The target is a bacterial (S)-ureidoglycine aminohydrolase cupin domain-containing protein.

Target sequence: MPSMYHQPPTAVTGPLEPRGQREGADSGDPQIAWTAFDSSDDVKVGVWEAAAGGWPIVNRENTETCYIISGRATITDDETGEKNEISAGHVVTFPKGWSGRWDVTETIRKVYCIAVPATDG

Starting minibinder: NFNTPEARRRARLVLARAKRLIEAVRKAGSDKQRQKRLEALARHLRENKPHALPEDHREAMRILRALAEEAQRRRGPSNQPF

Folding the sequences together gives this model.
Amino acid sequence: MPSMYHQPPTAVTGPLEPRGQREGADSGDPQIAWTAFDSSDDVKVGVWEAAAGGWPIVNRENTETCYIISGRATITDDETGEKNEISAGHVVTFPKGWSGRWDVTETIRKVYCIAVPATDG
Amino acid sequence: NFNTPEARRRARLVLARAKRLIEAVRKAGSDKQRQKRLEALARHLRENKPHALPEDHREAMRILRALAEEAQRRRGPSNQPF
Repeated sequence: MPSMYHQPPTAVTGPLEPRGQREGADSGDPQIAWTAFDSSDDVKVGVWEAAAGGWPIVNRENTETCYIISGRATITDDETGEKNEISAGHVVTFPKGWSGRWDVTETIRKVYCIAVPATDG
Repeated sequence: NFNTPEARRRARLVLARAKRLIEAVRKAGSDKQRQKRLEALARHLRENKPHALPEDHREAMRILRALAEEAQRRRGPSNQPF
């Protein structure tokens, strides 16, 4: 195994693997694309993109920290009712157990890092 | 603000519907149906938070989380990276 993992800038800015409409979408037709990178077993890392549209998230299974490369979305937190607009330059963390929704208004692209739980359930 | 009879009645109706949606999740006959019902419960709580008593909202969110966690244990991990 390599001692470190890395990807060229073109893997971040270039074409991503199409994945179809975001499952659970309830507005628009948000087409998603994402490419996973090789990484250690305790995280999942990659680049993800979604076209405009909206979907709910109920009790997120894992913690995700991401950096927004481009685009714009409104994130609604179901516990607090807070709405936050996210766009290029934001670092955002969605904790395990989080409920809310994404409403993408401009195609949004992010680098994601998702924690992999130690427990295999 | 829950100082009026109208606001209190609305809060009671919001809670009553939340309870019905909770029961619908518990009665789901498939993983797909259960997921849809979890999403419906979550939508109700989100859209009606301004009309719910804060303690009722917090309790309903706790129940939603517990039901979703149970569903995840039965089904296994969902697709990533979401």

All the structures and binding outcomes here are computed predictions, and none has been measured.

## Mutant 1: L38K

If L38K is applied to the binder, predicted binding drops sharply. Leu38, on the binder's helix 2, only grazes target Val58, yet with lysine there no reliable bound arrangement emerges. So light a contact hardly explains the loss, though a charge may be poorly tolerated at this hydrophobic spot. The starting design remains the reference.

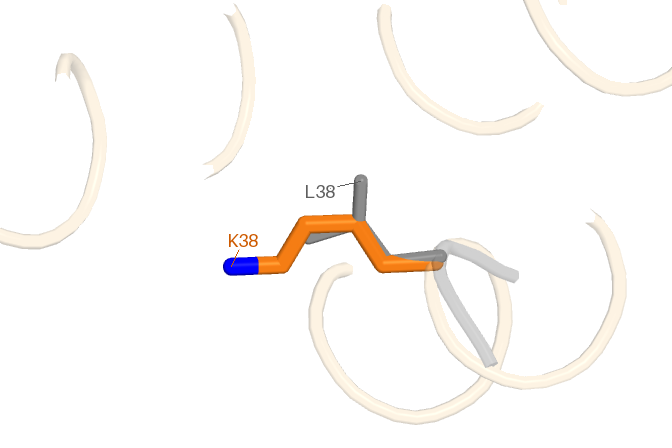
The L38K site, with no target residue near enough to draw; close-ups show the old side chain in gray, the new one in orange and target residues in blue. Throughout, dashed lines are the polar contacts of just the one model drawn; some don't hold up in repeat predictions, and the text doesn't count them.

## Mutant 2: F82P

Here's the takeaway for F82P: modelled binding improves. At the tip of the binder's C-terminal loop, Phe82 rests on target Ile32 and makes a backbone hydrogen bond to target Arg60. Proline trades these for packing against target Ile114, and its compact, rigid ring may help the tail settle on that strand. This mutant becomes the reference.

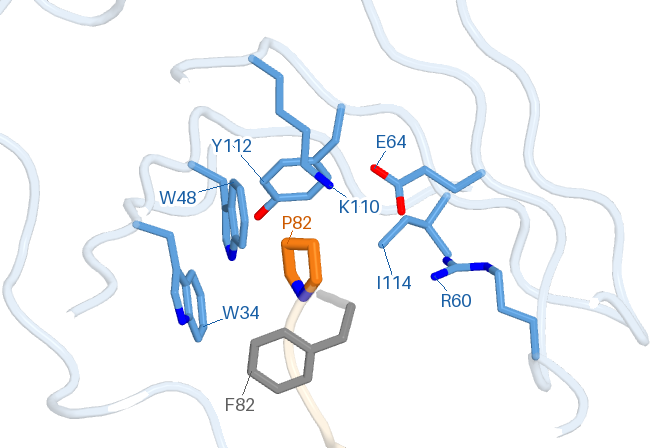
F82P, with target residues including Trp34, Trp48, Arg60, Tyr112 and Ile114.

## Mutant 3: E55A

With E55A, the interaction is predicted to be disfavoured. Neither glutamate nor alanine at this binder position on helix 3 keeps a lasting contact with the target, so the contacts don't explain the result. Glu55 stays.

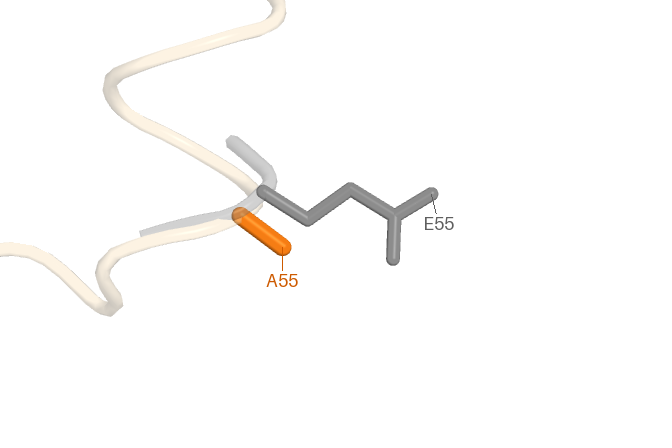
The E55A site, with no target residue within drawing range.

## Mutant 4: M61K

Introducing M61K is expected to lower binding greatly. Met61, on binder helix 3, lies against target Asp78 and Glu79, whereas lysine only brushes Asp78. Binder Lys49 also loses its hold on target Thr80 and Gly81, although binder Glu39 gains contact with target Pro56. Lysine looks attractive beside an acidic loop, but methionine's packing appears to matter more than charge pairing. The reference is unchanged.

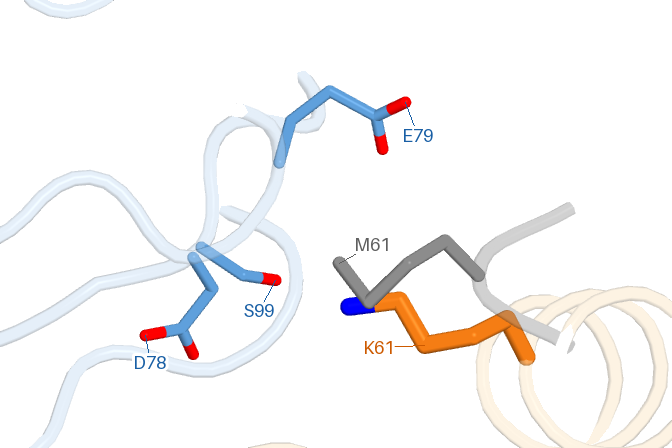
M61K beside target Asp78, Glu79 and Ser99.

## Mutant 5: K49R

Due to K49R, the modelled interaction is reinforced. Lys49, on binder helix 2, packs against target Thr80 and Gly81 and hydrogen-bonds to the Thr80 backbone. Arginine keeps all this and also bonds to the backbone of target Glu79. The added bond need not be the cause, since a broad, flat end group may simply sit better on this loop. Arg49 is carried forward.

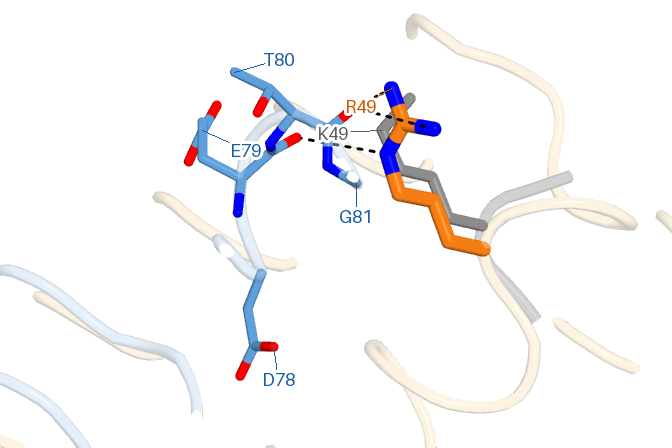
K49R along the target loop from Asp78 to Gly81.

## Mutant 6: M61K alongside Arg49

The predicted outcome of M61K, now on the Arg49 reference, is a large loss of engagement. Methionine's packing on target Asp78 and Glu79 dwindles to glancing contact. Binder Arg49 swaps its bond to the target Thr80 backbone for one to Asp78 and leaves Gly81, while binder Arg46 stops packing against target Arg101. New contacts with target Pro56 and Trp48 don't compensate. Met61 seems to help seat its neighbours, and it stays.

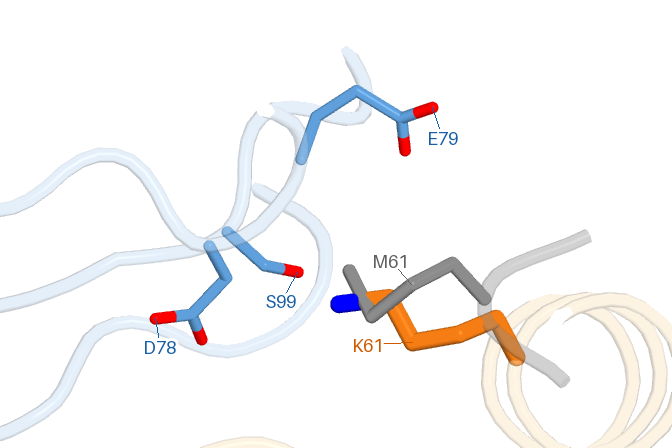
M61K in the Arg49 background, with target Asp78, Glu79 and Ser99.

## Mutant 7: E69D

If E69D is applied, computed binding stays about flat. Glu69, on binder helix 3, skims target Asn59, and the shorter aspartate forms a hydrogen bond to it. Such a bond may gain little because it replaces bonds to water. The reference keeps Glu69.

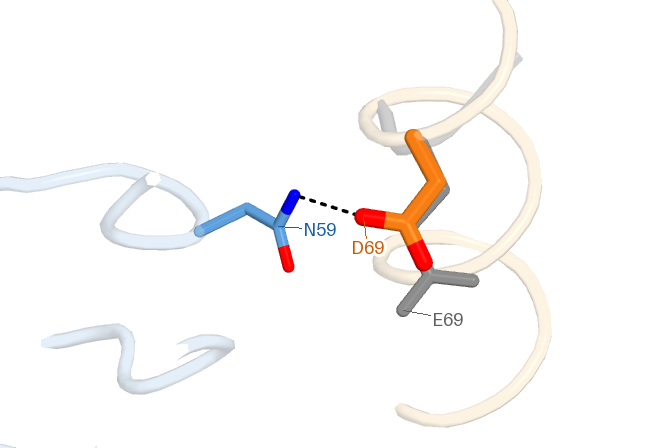
E69D next to target Asn59.

## Mutant 8: R46K

The takeaway for R46K is that predicted binding deteriorates badly. Arg46, on binder helix 2, forms a salt bridge with target Asp78 and packs against both it and target Arg101, despite the latter's like charge. With lysine, the binder cannot be placed with confidence. Positive charge alone is apparently insufficient, which points to the shape and hydrogen-bonding geometry of arginine's guanidinium group. Arg46 stays.

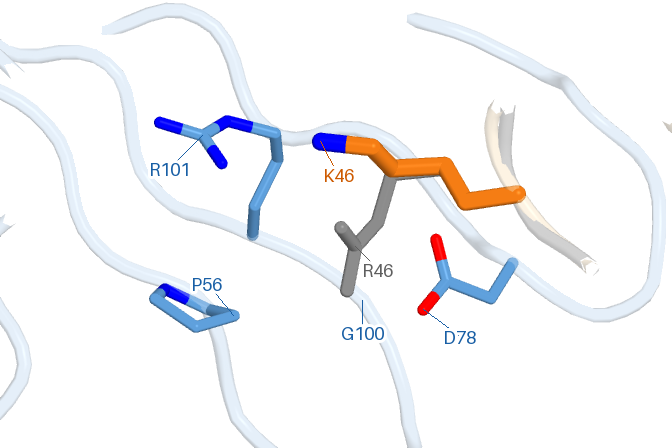
R46K among target Pro56, Asp78, Gly100 and Arg101.

## Mutant 9: R49Y

Under R49Y, the modelled interaction is essentially unaffected. Tyrosine preserves the packing on target Thr80 and Gly81 and the bond to the Thr80 backbone. Arginine's bond to the target Glu79 backbone disappears, as does the one from binder His57. This suggests that those bonds are dispensable when another flat side chain covers the loop. The reference retains Arg49.

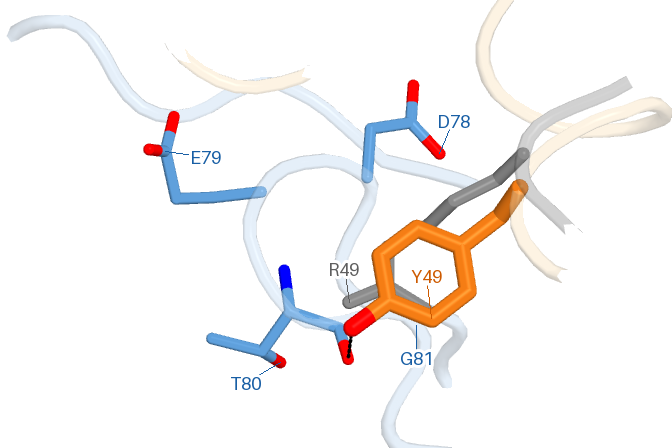
R49Y with target Asp78, Glu79, Thr80 and Gly81.

## Mutant 10: E39I

Introducing E39I is predicted to raise binding. In the reference, Glu39 on binder helix 2 just reaches target Val58, while isoleucine lightly touches both Val58 and Pro56. These contacts are slight, so the benefit may come from removing a charge beside a hydrophobic patch more than from tight packing. Ile39 joins the reference.

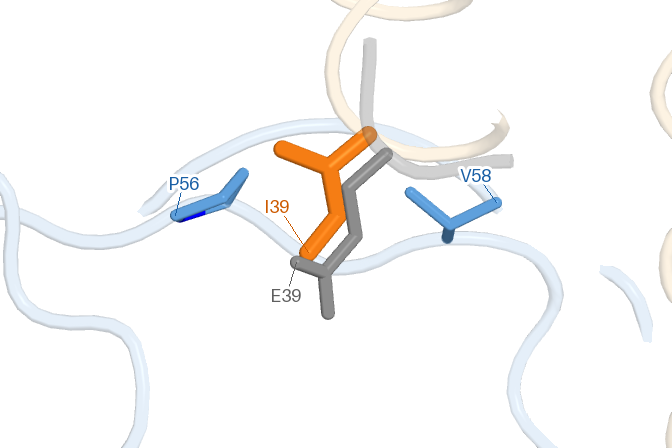
E39I facing target Pro56 and Val58.

## Mutant 11: Q80Y

The computed outcome of Q80Y is no real change in engagement. Gln80, in the binder's tail, brushes target Arg60, Glu61 and Asn62, whereas tyrosine settles against target Lys44 and Ile114. Binder Pro81 picks up target Trp48, but binder Pro82 loses target Tyr112, so the tail seems to exchange comparable contacts. The change is not kept.

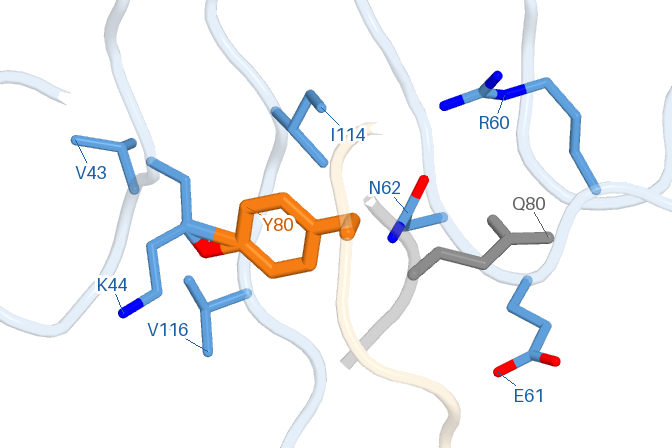
Q80Y, with target residues including Lys44, Arg60, Glu61, Asn62 and Ile114.

## Mutant 12: A68I

If A68I is applied, expected binding falls steeply. Ala68, on binder helix 3, sits against target Asn59, and the isoleucine mutant yields no trustworthy complex. The helix probably approaches the target too closely here to fit a bulky, branched side chain. Ala68 stays.

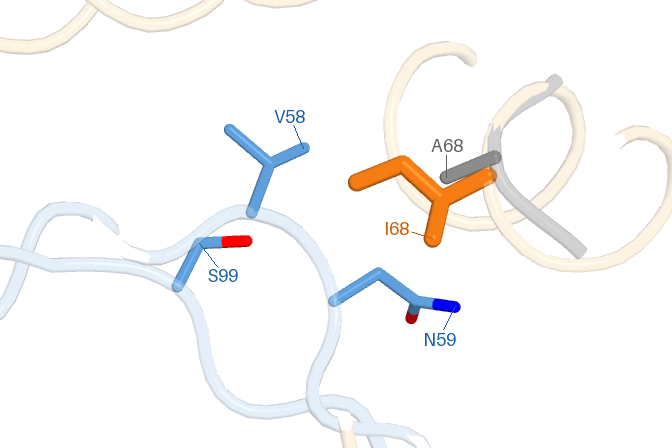
A68I laid onto the reference pose, with target Val58, Asn59 and Ser99.

## Mutant 13: R46L

Here's the takeaway for R46L: modelled binding is far weaker. Binder Arg46 lies against target Thr76, Asp78 and Arg101 in the current reference, and replacing it with leucine leaves the binding mode uncertain. Leucine is shorter and cannot form the salt bridge to Asp78, so it likely misses both the reach and the polar fit of arginine. The reference stands.

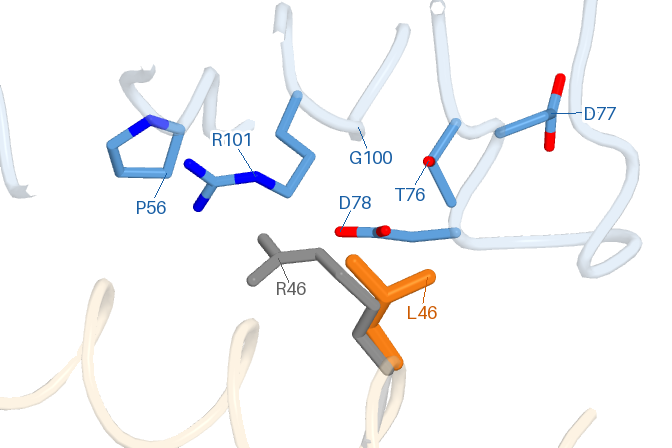
R46L laid onto the reference pose, with target residues including Thr76, Asp78 and Arg101.

## Mutant 14: N79V

With N79V, the predicted interaction is much the same. In the binder's tail, valine turns asparagine's faint contact with target Lys44 into proper packing. Binder Pro81 gains target Trp48 while binder Pro82 gives up target Tyr112, which looks like another even trade. Asn79 remains.

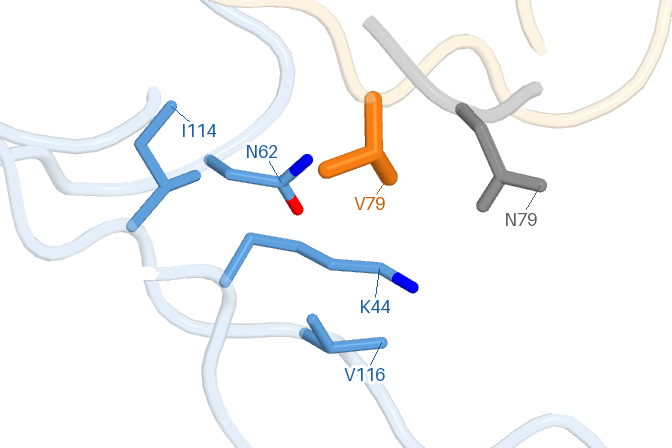
N79V near target Lys44, Asn62, Ile114 and Val116.

## Mutant 15: R46F

Introducing R46F lowers computed binding drastically. Arginine's contacts with target Thr76, Asp78 and Arg101 give way to a complex with no dependable geometry. An aromatic ring could in principle stack on Arg101, but it cannot pair with Asp78, so flatness alone seems no more sufficient than charge alone. The binder keeps Arg46.

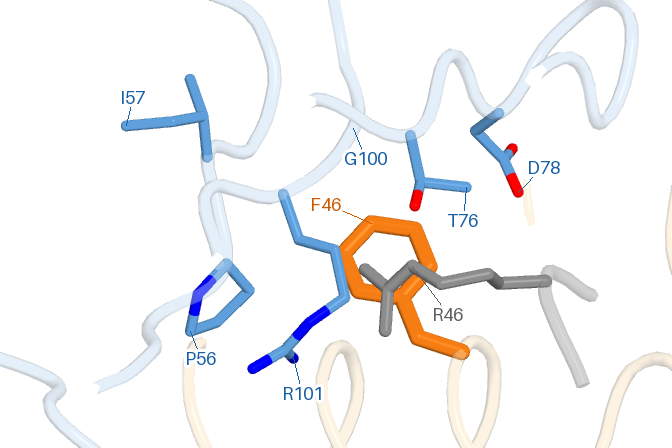
R46F, with target residues including Pro56, Thr76, Asp78 and Arg101.

## Mutant 16: R49H

After R49H, the modelled interaction is largely undisturbed. Histidine lacks arginine's bond to the target Glu79 backbone, but it still bonds to the backbone of target Thr80 and rests on Thr80 and Gly81. As with tyrosine, a flat group that can donate a hydrogen bond appears to be enough. Arg49 stays in the reference.

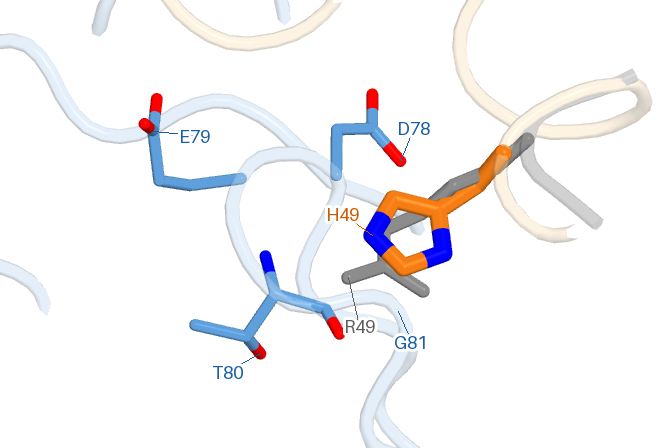
R49H beside the target loop from Asp78 to Gly81.

## Mutant 17: R46I

The predicted outcome of R46I is a severe loss of engagement. Where arginine bridges to target Asp78 and lies against target Thr76 and Arg101, isoleucine gives no convincing bound structure. Like leucine, it is short and nonpolar, and presumably cannot stand in for the guanidinium group. The change is dropped.

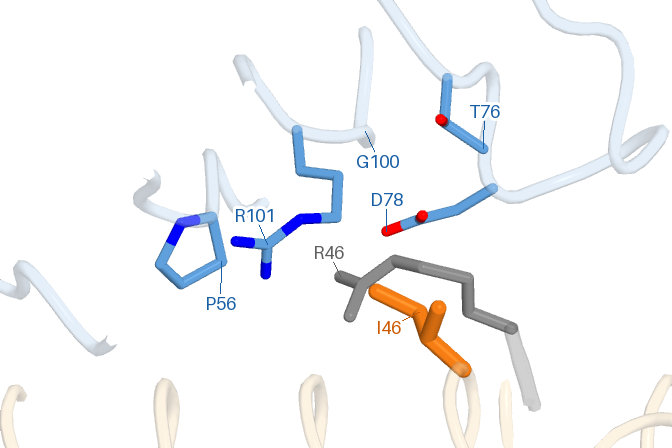
R46I among target Pro56, Thr76, Asp78, Gly100 and Arg101.

## What the predictions favour

The best design of the series is mutant 10, which combines F82P, K49R and E39I. It is predicted to bind far better than the starting design, and its interface is modelled with confidence.

Final sequence: NFNTPEARRRARLVLARAKRLIEAVRKAGSDKQRQKRLIALARHLRENRPHALPEDHREAMRILRALAEEAQRRRGPSNQPP

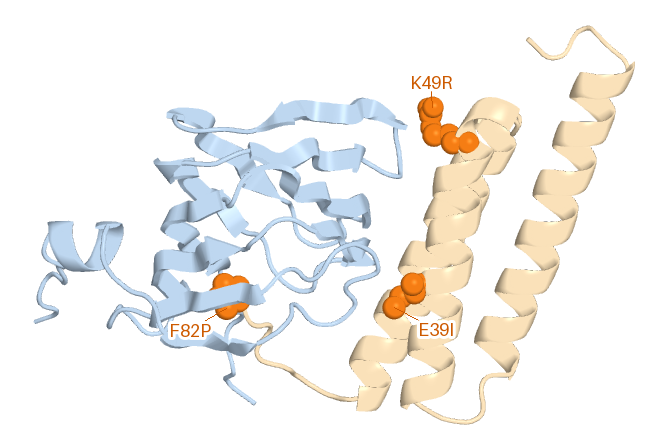
The whole final complex, with the target in pale blue, the binder in pale orange and the side chains changed by E39I, K49R and F82P as orange spheres.

The predictions favour a close fit around the target loop from Asp78 to Gly81. Binder position 46 wants arginine, paired with target Asp78 and lying against target Thr76 and Arg101. Binder position 61 strongly prefers methionine's packing to lysine's charge, despite the acidic surroundings. Binder position 49 is more permissive: arginine beats lysine, and tyrosine and histidine do about as well as arginine. Binder His57 also bonds to this loop's backbone, though no mutant tests it directly.

Along target Pro56 to Glu61, the models favour a nonpolar residue such as isoleucine at binder position 39 and a small one at 68. Binder Leu64 on target Val58, binder Gln72 on target Asn59, and binder Arg75 and Ser78 on target Glu61 complete this stretch, but are never varied. The tail prefers proline to phenylalanine at position 82, which in the final model nestles against target Trp34, Trp48 and Tyr112.

The binder changes to avoid, by these predictions, are lysine at 38 or 61, isoleucine at 68, alanine at 55, and lysine or a hydrophobic residue at 46. Added contacts at binder positions 69, 79 and 80 leave predicted binding about where it is.